The surface this binder covers is made of loops and short stretches of strand on a lectin-like protein from Scyliorhinus. It offers a cluster of acidic side chains, a proline and glycine loop, and flanking patches that mix basic and hydrophobic residues.

The target sequence is: MKSDMEKRIHNNGNHQCPQVDKRLCPEGVVHFGHCFTFVSQKMDWKSAEAHCQNLAPGSHLASIHCKKQHDIILSMIPKVKEKHMTTWIGMHDIKTEGIHVWIDDSPTDFAKWYPGEPNNEGNEDCVQIIDKKTIGWNDESCRLKYPFICSHKLSCS

The starting design, a 64-residue minibinder with two helices, is: DLYVRIAERRIRILRRLARRFKREHREVHERGGDDERALDLYLFYSEEAWRVKKRLDRYLRRNQ

In silico complex, binder last:
């Protein structure tokens, strides 16, 4: 009985988008209909966003909305000396100081700030993941160059 | 309140140190370098200021 169910693992009986074209996420990881891509080239935040927009329609620097999604994104970031590389994400307060929003206009419903962040002092308008004593988010000058994560929705059709 | 004044002064000092090391890190990074020590010191003083602020806020709520 259990053997028959195990033999049917290859069936396309699931109710999610089984026909998602993996060619739309060739160098990334698919999670709940989104493609996440790590880009190792170091760019300032605005140039990184522009690069993401050129990768696919509707692509932006990645937004993060829960712990599971955060962990998946972390798994994509290479480690140097057993620490994840500092990496740009899509959060910023460029338009209104102290009001952090996602560049893809998704809800600000999750955050994992490094202790003491954000401090909302001066020209630190862009957000990065850092891995020091713990893993968390840090606001930093948008002009500094780091690798980054892009994200876009995948179409089922 | 003496406790409040001492805590507020300590927060100002810690925040000033954090800003100094954040600026130092940024200046080195803009020249193509990497100053991990300055970033670590920024994070340390920023976190300590945050911890002192949390204790002060709790104290003020209890004594209001």

All structures and changes in binding described here are computed, and none has been measured. Mutations are always in the binder, and residues numbered above 64 belong to the target. Each design is made from the current lead, initially the starting design, and replaces it only if predicted to bind better.

Design 1 changes E to A at position 47 and W to K at position 50, in helix 2. Both original residues rest on the target's P115, and W50 also covers G116. Does this variant bind more tightly than the current lead?

Prediction: No; computed binding is weaker, and the mutations are dropped. The binder cannot be placed reliably, so its new contacts are unknown. Reduced cover over P115 is a possible cause, though neither mutation is tested alone.

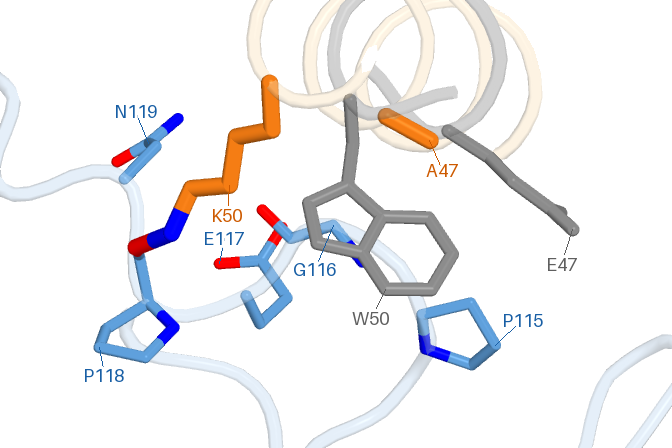
W to K at position 50 and E to A at position 47 near target P115 and G116, with old side chains gray, new ones orange and target residues blue. Dashes in these pictures mark polar contacts in a single prediction; the discussion ignores those that don't recur across predictions.

Design 2 changes R to F at position 19, in helix 1, and Y to H at position 42, in helix 2. R19 forms a salt bridge with target E121, while Y42 hydrogen-bonds to E117 and N119. Should we expect these mutations to leave binding intact, or change it?

Prediction: Leave it about intact, so the lead stays. H42 retains the bond to E117, F19 only grazes E121, and binder S46 loses its bond to the G116 backbone. The E121 salt bridge seems dispensable here.

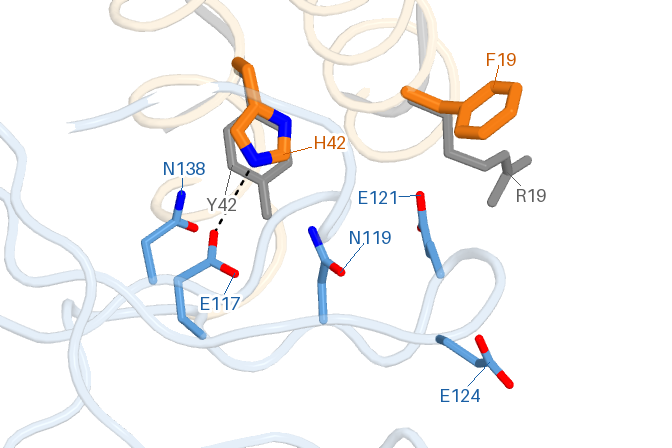
Y to H at position 42 and R to F at position 19, near target E117, N119 and E121.

Design 3 changes R to A at position 16, H to K at position 29 and Y to F at position 42. In helix 1, R16 has no lasting contact, while H29 lies against target L144 and Y146 and bonds to the K145 backbone. Y42 bonds to E117 and N119. What's the verdict?

Prediction: Neutral. Modelled binding is about the same, and nothing is kept. K29 still meets L144 and Y146, and F42 lies against E117 and N119, suggesting that packing can suffice without those hydrogen bonds.

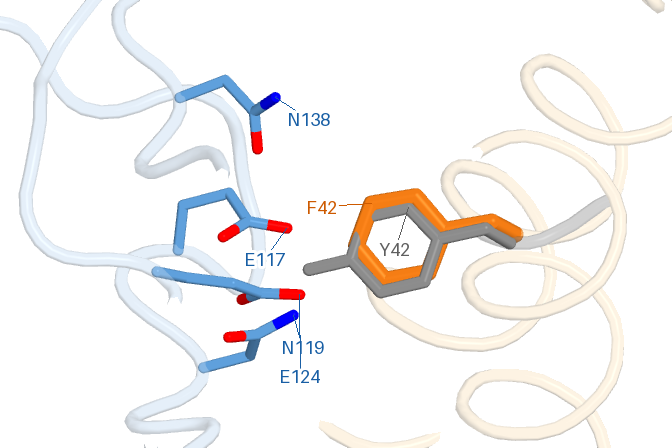
Y to F at position 42, beside target E117, N119 and N138.

Design 4 changes K to Q at position 22, E to K at position 30 and L to Q at position 43. From helix 1, K22 bonds to the target's D139 backbone and E30 pairs with R143; from helix 2, L43 nestles against Y114, I130 and K132. Do these mutations improve recognition of the target?

Prediction: No, predicted recognition worsens, and the lead stands. No dependable complex emerges. Placing a positive charge by R143, removing one near the acidic cluster and making a hydrophobic contact polar could each contribute.

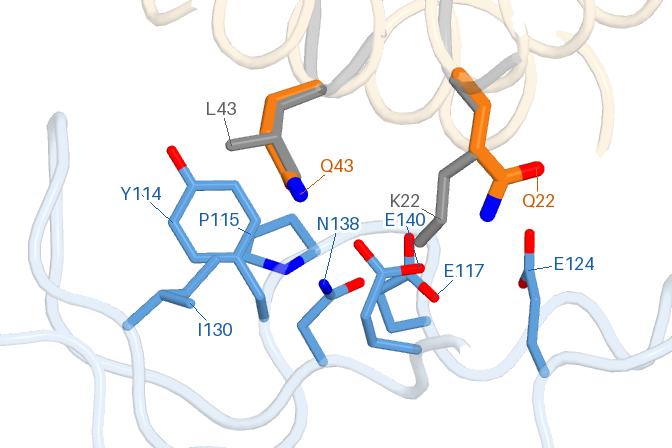
L to Q at position 43 and K to Q at position 22, laid onto the earlier design's pose near target Y114, E117 and I130.

Design 5 changes Q to A at position 64, the binder's terminal residue, which makes no sustained contact with the target. Would you expect this to loosen the binder's hold?

Prediction: No, the modelled hold is essentially unchanged, as is the lead. Alanine makes no lasting contact either, probably because this end lies outside the interface.

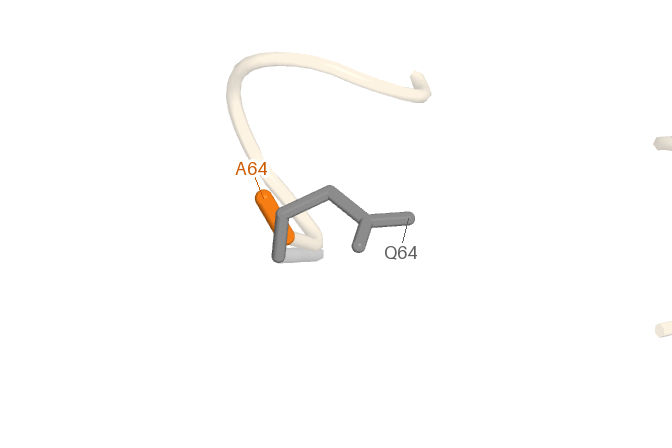
Q to A at position 64, with no target residue close enough to draw.

Design 6 changes E to D at position 30, shortening the acid that pairs with target R143. Does this variant bind more tightly than the current lead?

Prediction: No, computed binding is essentially unchanged, and E30 stays. Aspartate preserves the salt bridge, so either acid appears to reach. Binder S46 again loses its bond to the G116 backbone without evident cost.

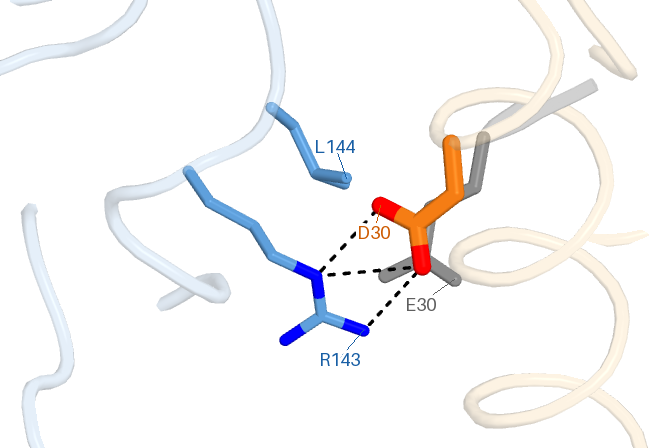
E to D at position 30, beside target R143 and L144.

Design 7 changes Y to W at position 42, where tyrosine leans on target E117 and hydrogen-bonds to it and to N119. Should we expect this to leave binding intact, or change it?

Prediction: Change it, for the better, making this the current lead. W42 bonds to E117 and packs against N138; the larger indole plausibly covers more surface while still donating a hydrogen bond. Elsewhere, binder R19 reaches N119, K22 pairs with E117 and R23 with E121. Lost in exchange are the contacts of R26 with S141, H29 with L144 and D40 with K132.

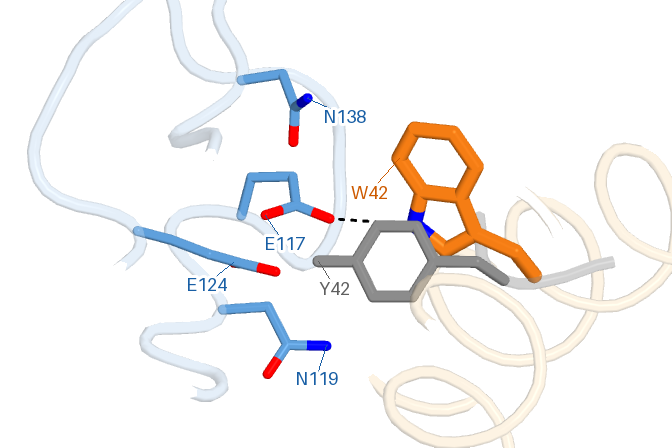
Y to W at position 42, beside target E117, N119 and N138.

Design 8 changes W to H at position 50, whose ring sits on the target's P115. What's the verdict?

Prediction: Neutral. Expected binding is about the same, so the lead stays. H50 also sits on P115, and binder E47 gains a salt bridge with K133. A smaller ring seems sufficient against this proline.

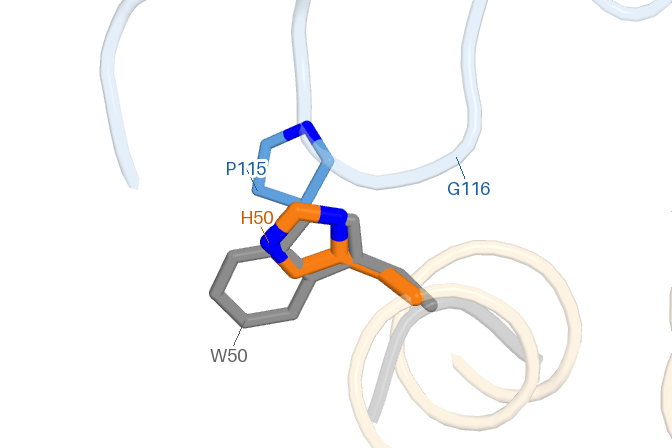
W to H at position 50, beside target P115 and G116.

Design 9 changes W to Q at position 42, E to Q at position 48 and W to H at position 50, all in helix 2. W42 contacts target E117 and N138, E48 has no regular partner, and W50 touches P115. Do these mutations improve recognition?

Prediction: No, modelled recognition worsens, and they are discarded. Q42 only brushes E117, N138 and E140. Among other shifts, binder K22 loses its salt bridge with E117, although R26 and H29 regain contacts. Losing the ring at 42 is the likeliest cause, since H50 alone is neutral and Q48 makes no steady contact.

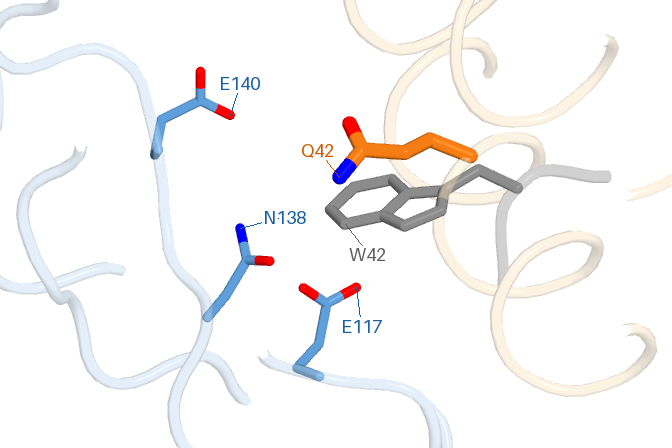
W to Q at position 42, beside target E117, N138 and E140.

Design 10 changes R to T at position 19, where arginine lies along target N119 and E121. Would you expect this to loosen the binder's hold?

Prediction: Yes, the computed hold loosens, so R19 stays. Threonine touches E121 but no longer N119, while binder H29 regains L144. A short, branched side chain probably covers too little of this loop.

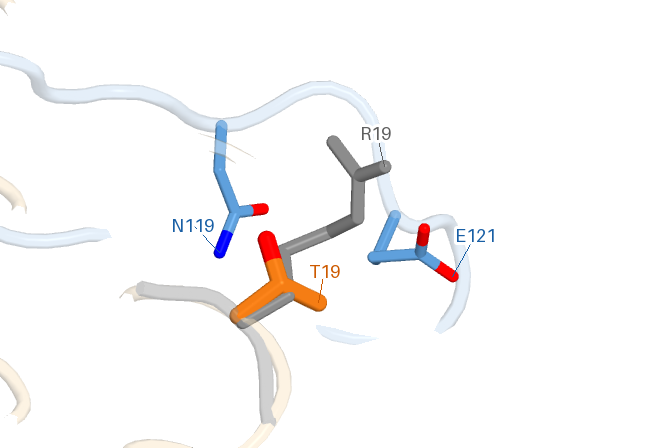
R to T at position 19, beside target N119 and E121.

Design 11 changes S to N at position 46, in helix 2. In the current lead, this serine hydrogen-bonds to the target's P115 backbone. Does the variant bind more tightly?

Prediction: No; predicted binding is far weaker, and S46 stays. There is no trustworthy arrangement to inspect. Perhaps the amide cannot satisfy its hydrogen bonds where serine's hydroxyl meets the loop.

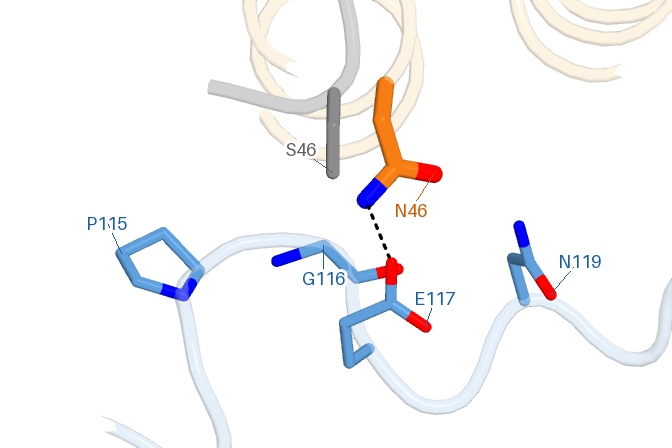
S to N at position 46, near target P115, G116 and E117.

Design 12 changes A to V at position 18, a helix 1 residue that just skims target N119. Should we expect this to leave binding intact, or change it?

Prediction: Change it, for the worse, so valine is dropped. The binder's placement is uncertain, and contacts cannot explain the loss. Valine's branching may crowd the loop or suit the helix poorly.

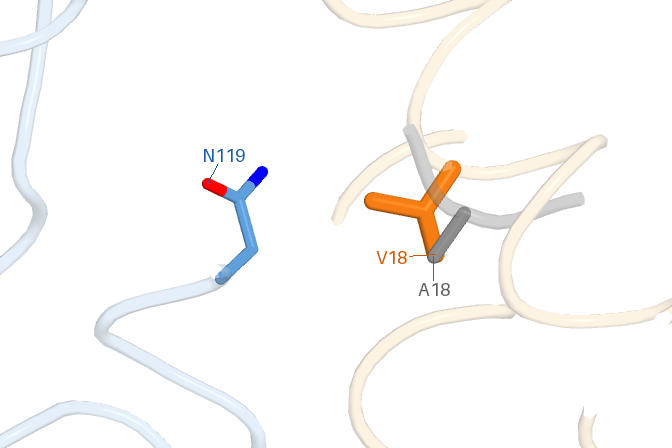
A to V at position 18, beside target N119.

Design 13 changes R to Y at position 19 and R to K at position 23, both in helix 1. R19 contacts target N119 and E121, and R23 forms a salt bridge with E121. What's the verdict?

Prediction: Neutral. Computed binding hardly moves, and the lead stands. Y19 spreads over E121, G122 and E124, while K23 has no steady partner. A broad ring may substitute for arginine's long chain.

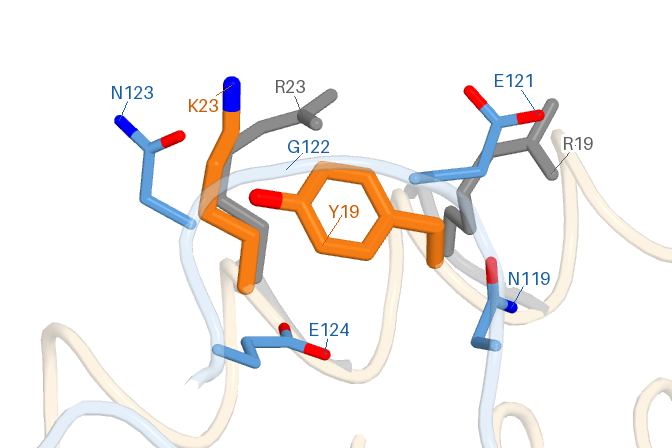
R to Y at position 19 and R to K at position 23, near target E121, G122 and E124.

Design 14 changes R to I at position 19 and K to L at position 22. R19 lies along target N119 and E121. K22 forms salt bridges with E117, E124 and D139, and bonds to N138 and the D139 backbone. Does this pair improve recognition?

Prediction: No, predicted recognition worsens greatly, and both are rejected. No reliable bound structure results. Leucine cannot supply lysine's charge or hydrogen bonds, a likely penalty among these acids, but branched isoleucine at 19 may share the blame.

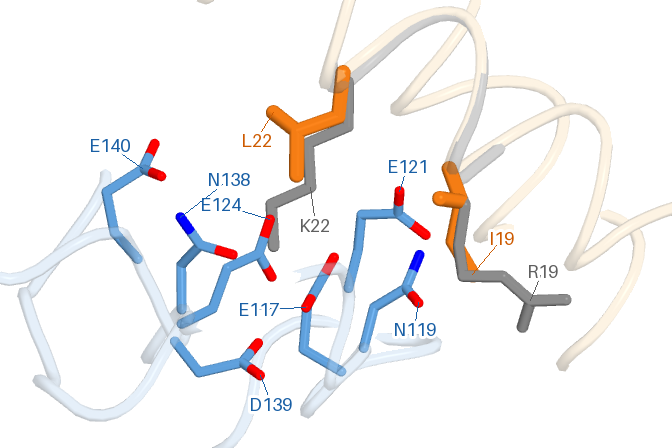
K to L at position 22 and R to I at position 19, laid onto the earlier design's pose near target E117, E121 and D139.

Design 15 changes L to W at position 43, S to L at position 46 and E to M at position 47. L43 touches target Y114 and K132, S46 bonds to the P115 backbone, and E47 bonds to Y114. Would you expect these mutations to loosen the hold?

Prediction: No, the modelled hold is about the same, and the lead stays. All three new residues pack against Y114, with W43 also on K132 and K133, L46 on G116 and M47 on P115. Hydrophobic contact may offset the lost hydrogen bonds. Since leucine fits here, size alone is unlikely to explain the asparagine result at 46.

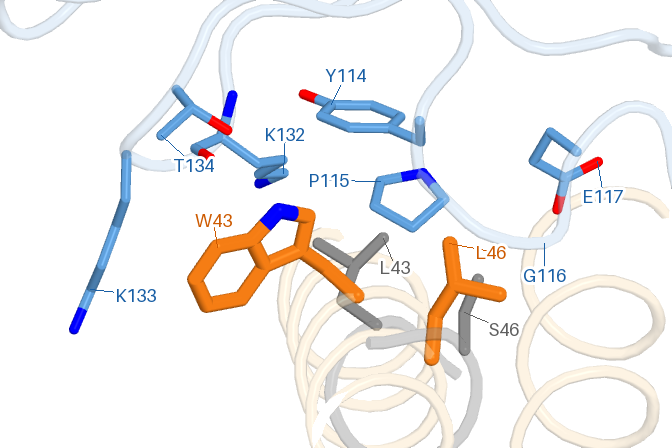
L to W at position 43 and S to L at position 46, near target Y114, G116 and K132.

Design 16 changes A to S at position 18 and W to H at position 50. A18 lightly touches target N119, and W50 rests on P115. Does this variant bind more tightly than the current lead?

Prediction: Yes, it is predicted to bind more tightly and becomes the current lead. H50 stays on P115, and binder E47 gains a salt bridge with K133. Both also occur in the neutral design 8, which points to serine, alone or together with histidine. S18 has no lasting target contact, so the contacts leave the gain unexplained.

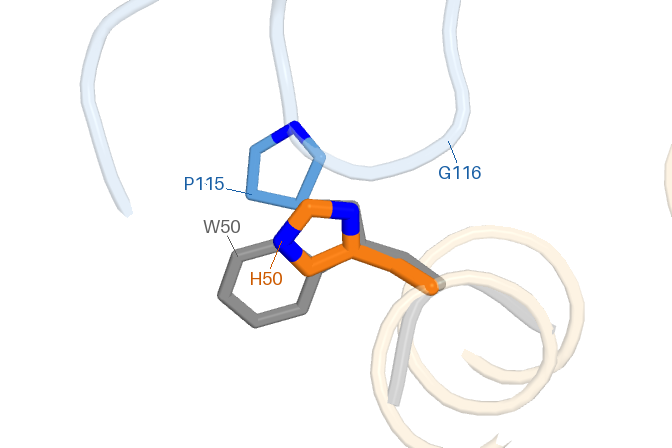
W to H at position 50, with target P115 and G116.

Design 17 changes H to Y at position 29, E to Y at position 30 and E to V at position 47. H29 bonds to target Y146, E30 pairs with R143 and touches L144, and E47 engages Y114 and K133. Should we expect these mutations to leave binding intact, or change it?

Prediction: Change it, much for the worse, so the lead stands. The complex cannot be modelled with confidence. Removing acids that face basic residues may be responsible, as may the added bulk, but the effects cannot be separated.

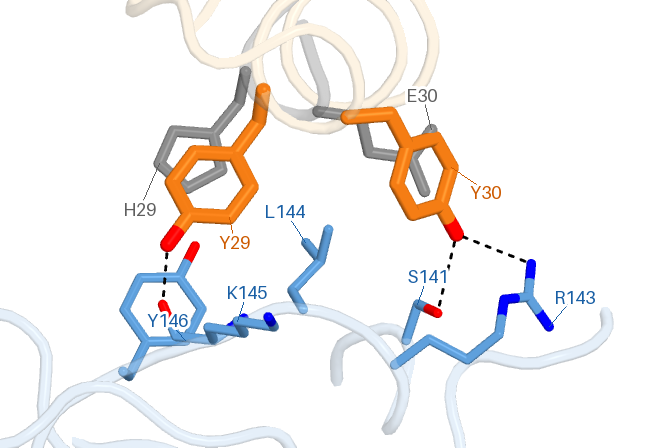
H to Y at position 29 and E to Y at position 30, near target R143, L144 and Y146.

Design 18 changes E to A at position 27, in helix 1, along with L to K at position 39 and K to Q at position 54, in helix 2. Only L39 has a steady target contact, against K132. What's the verdict?

Prediction: Favourable: computed binding improves greatly, and all three mutations join the lead. K39 only grazes T86 and D131. Binder D40 regains its salt bridge with K132, H29 bonds to the K145 backbone and R26 packs against E140, while K22 and R26 let go of E124. The benefit may be an indirect resettling of the interface, and no single mutation can be credited.

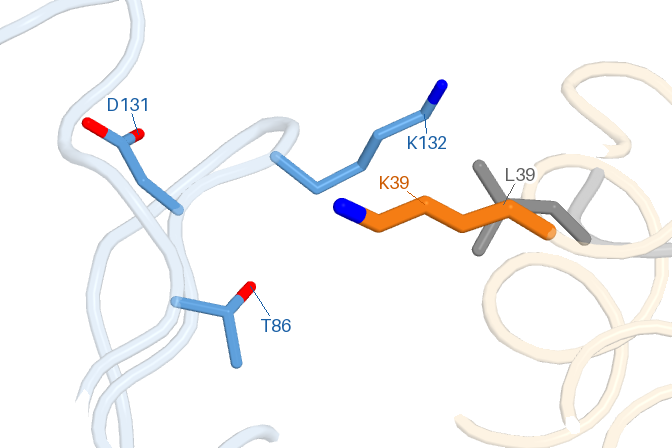
L to K at position 39, near target T86, D131 and K132.

Design 18 is the best overall, with a confidently modelled interface and far better predicted binding than the start. It carries S18, A27, K39, W42, H50 and Q54.

Its sequence is: DLYVRIAERRIRILRRLSRRFKREHRAVHERGGDDERAKDLWLFYSEEAHRVKQRLDRYLRRNQ

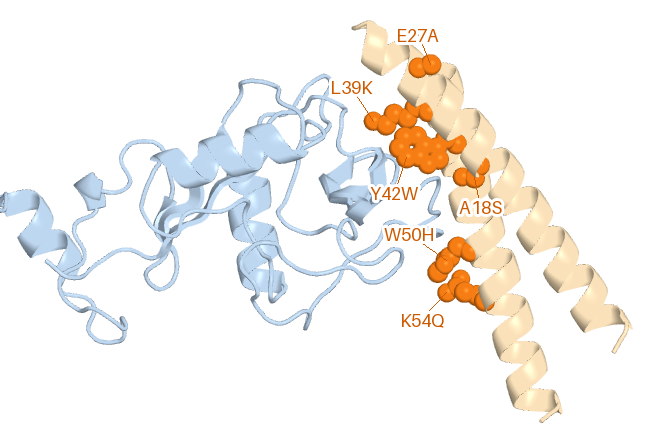
The whole final complex, with the target pale blue, the binder pale orange and side chains that differ from the start as orange spheres.

The predictions favour a binder that matches this target's charges. Helix 1 supplies positive K22 and R26 to target E117, D139 and E140, and an acid at 30 to R143. Position 19 suits a long or aromatic side chain over E121, and position 29 accepts histidine or lysine against L144 and Y146.

On helix 2, they favour tryptophan at 42 against target E117 and N138, a hydrophobic residue at 43 against Y114, and a ring at 50 over P115. S46 and E47 bond to the same loop, though a jointly hydrophobic set at 43, 46 and 47 does about as well. Around the edges, S18 is favoured alongside H50, and A27, K39 and Q54 as a group.

The predictions argue against valine at 18, threonine at 19 and asparagine at 46, each unfavourable alone. With less certainty about the individual cause, they also disfavour combinations that remove the positive charge at 22, the acid at 30, or the ring at 42 or 50.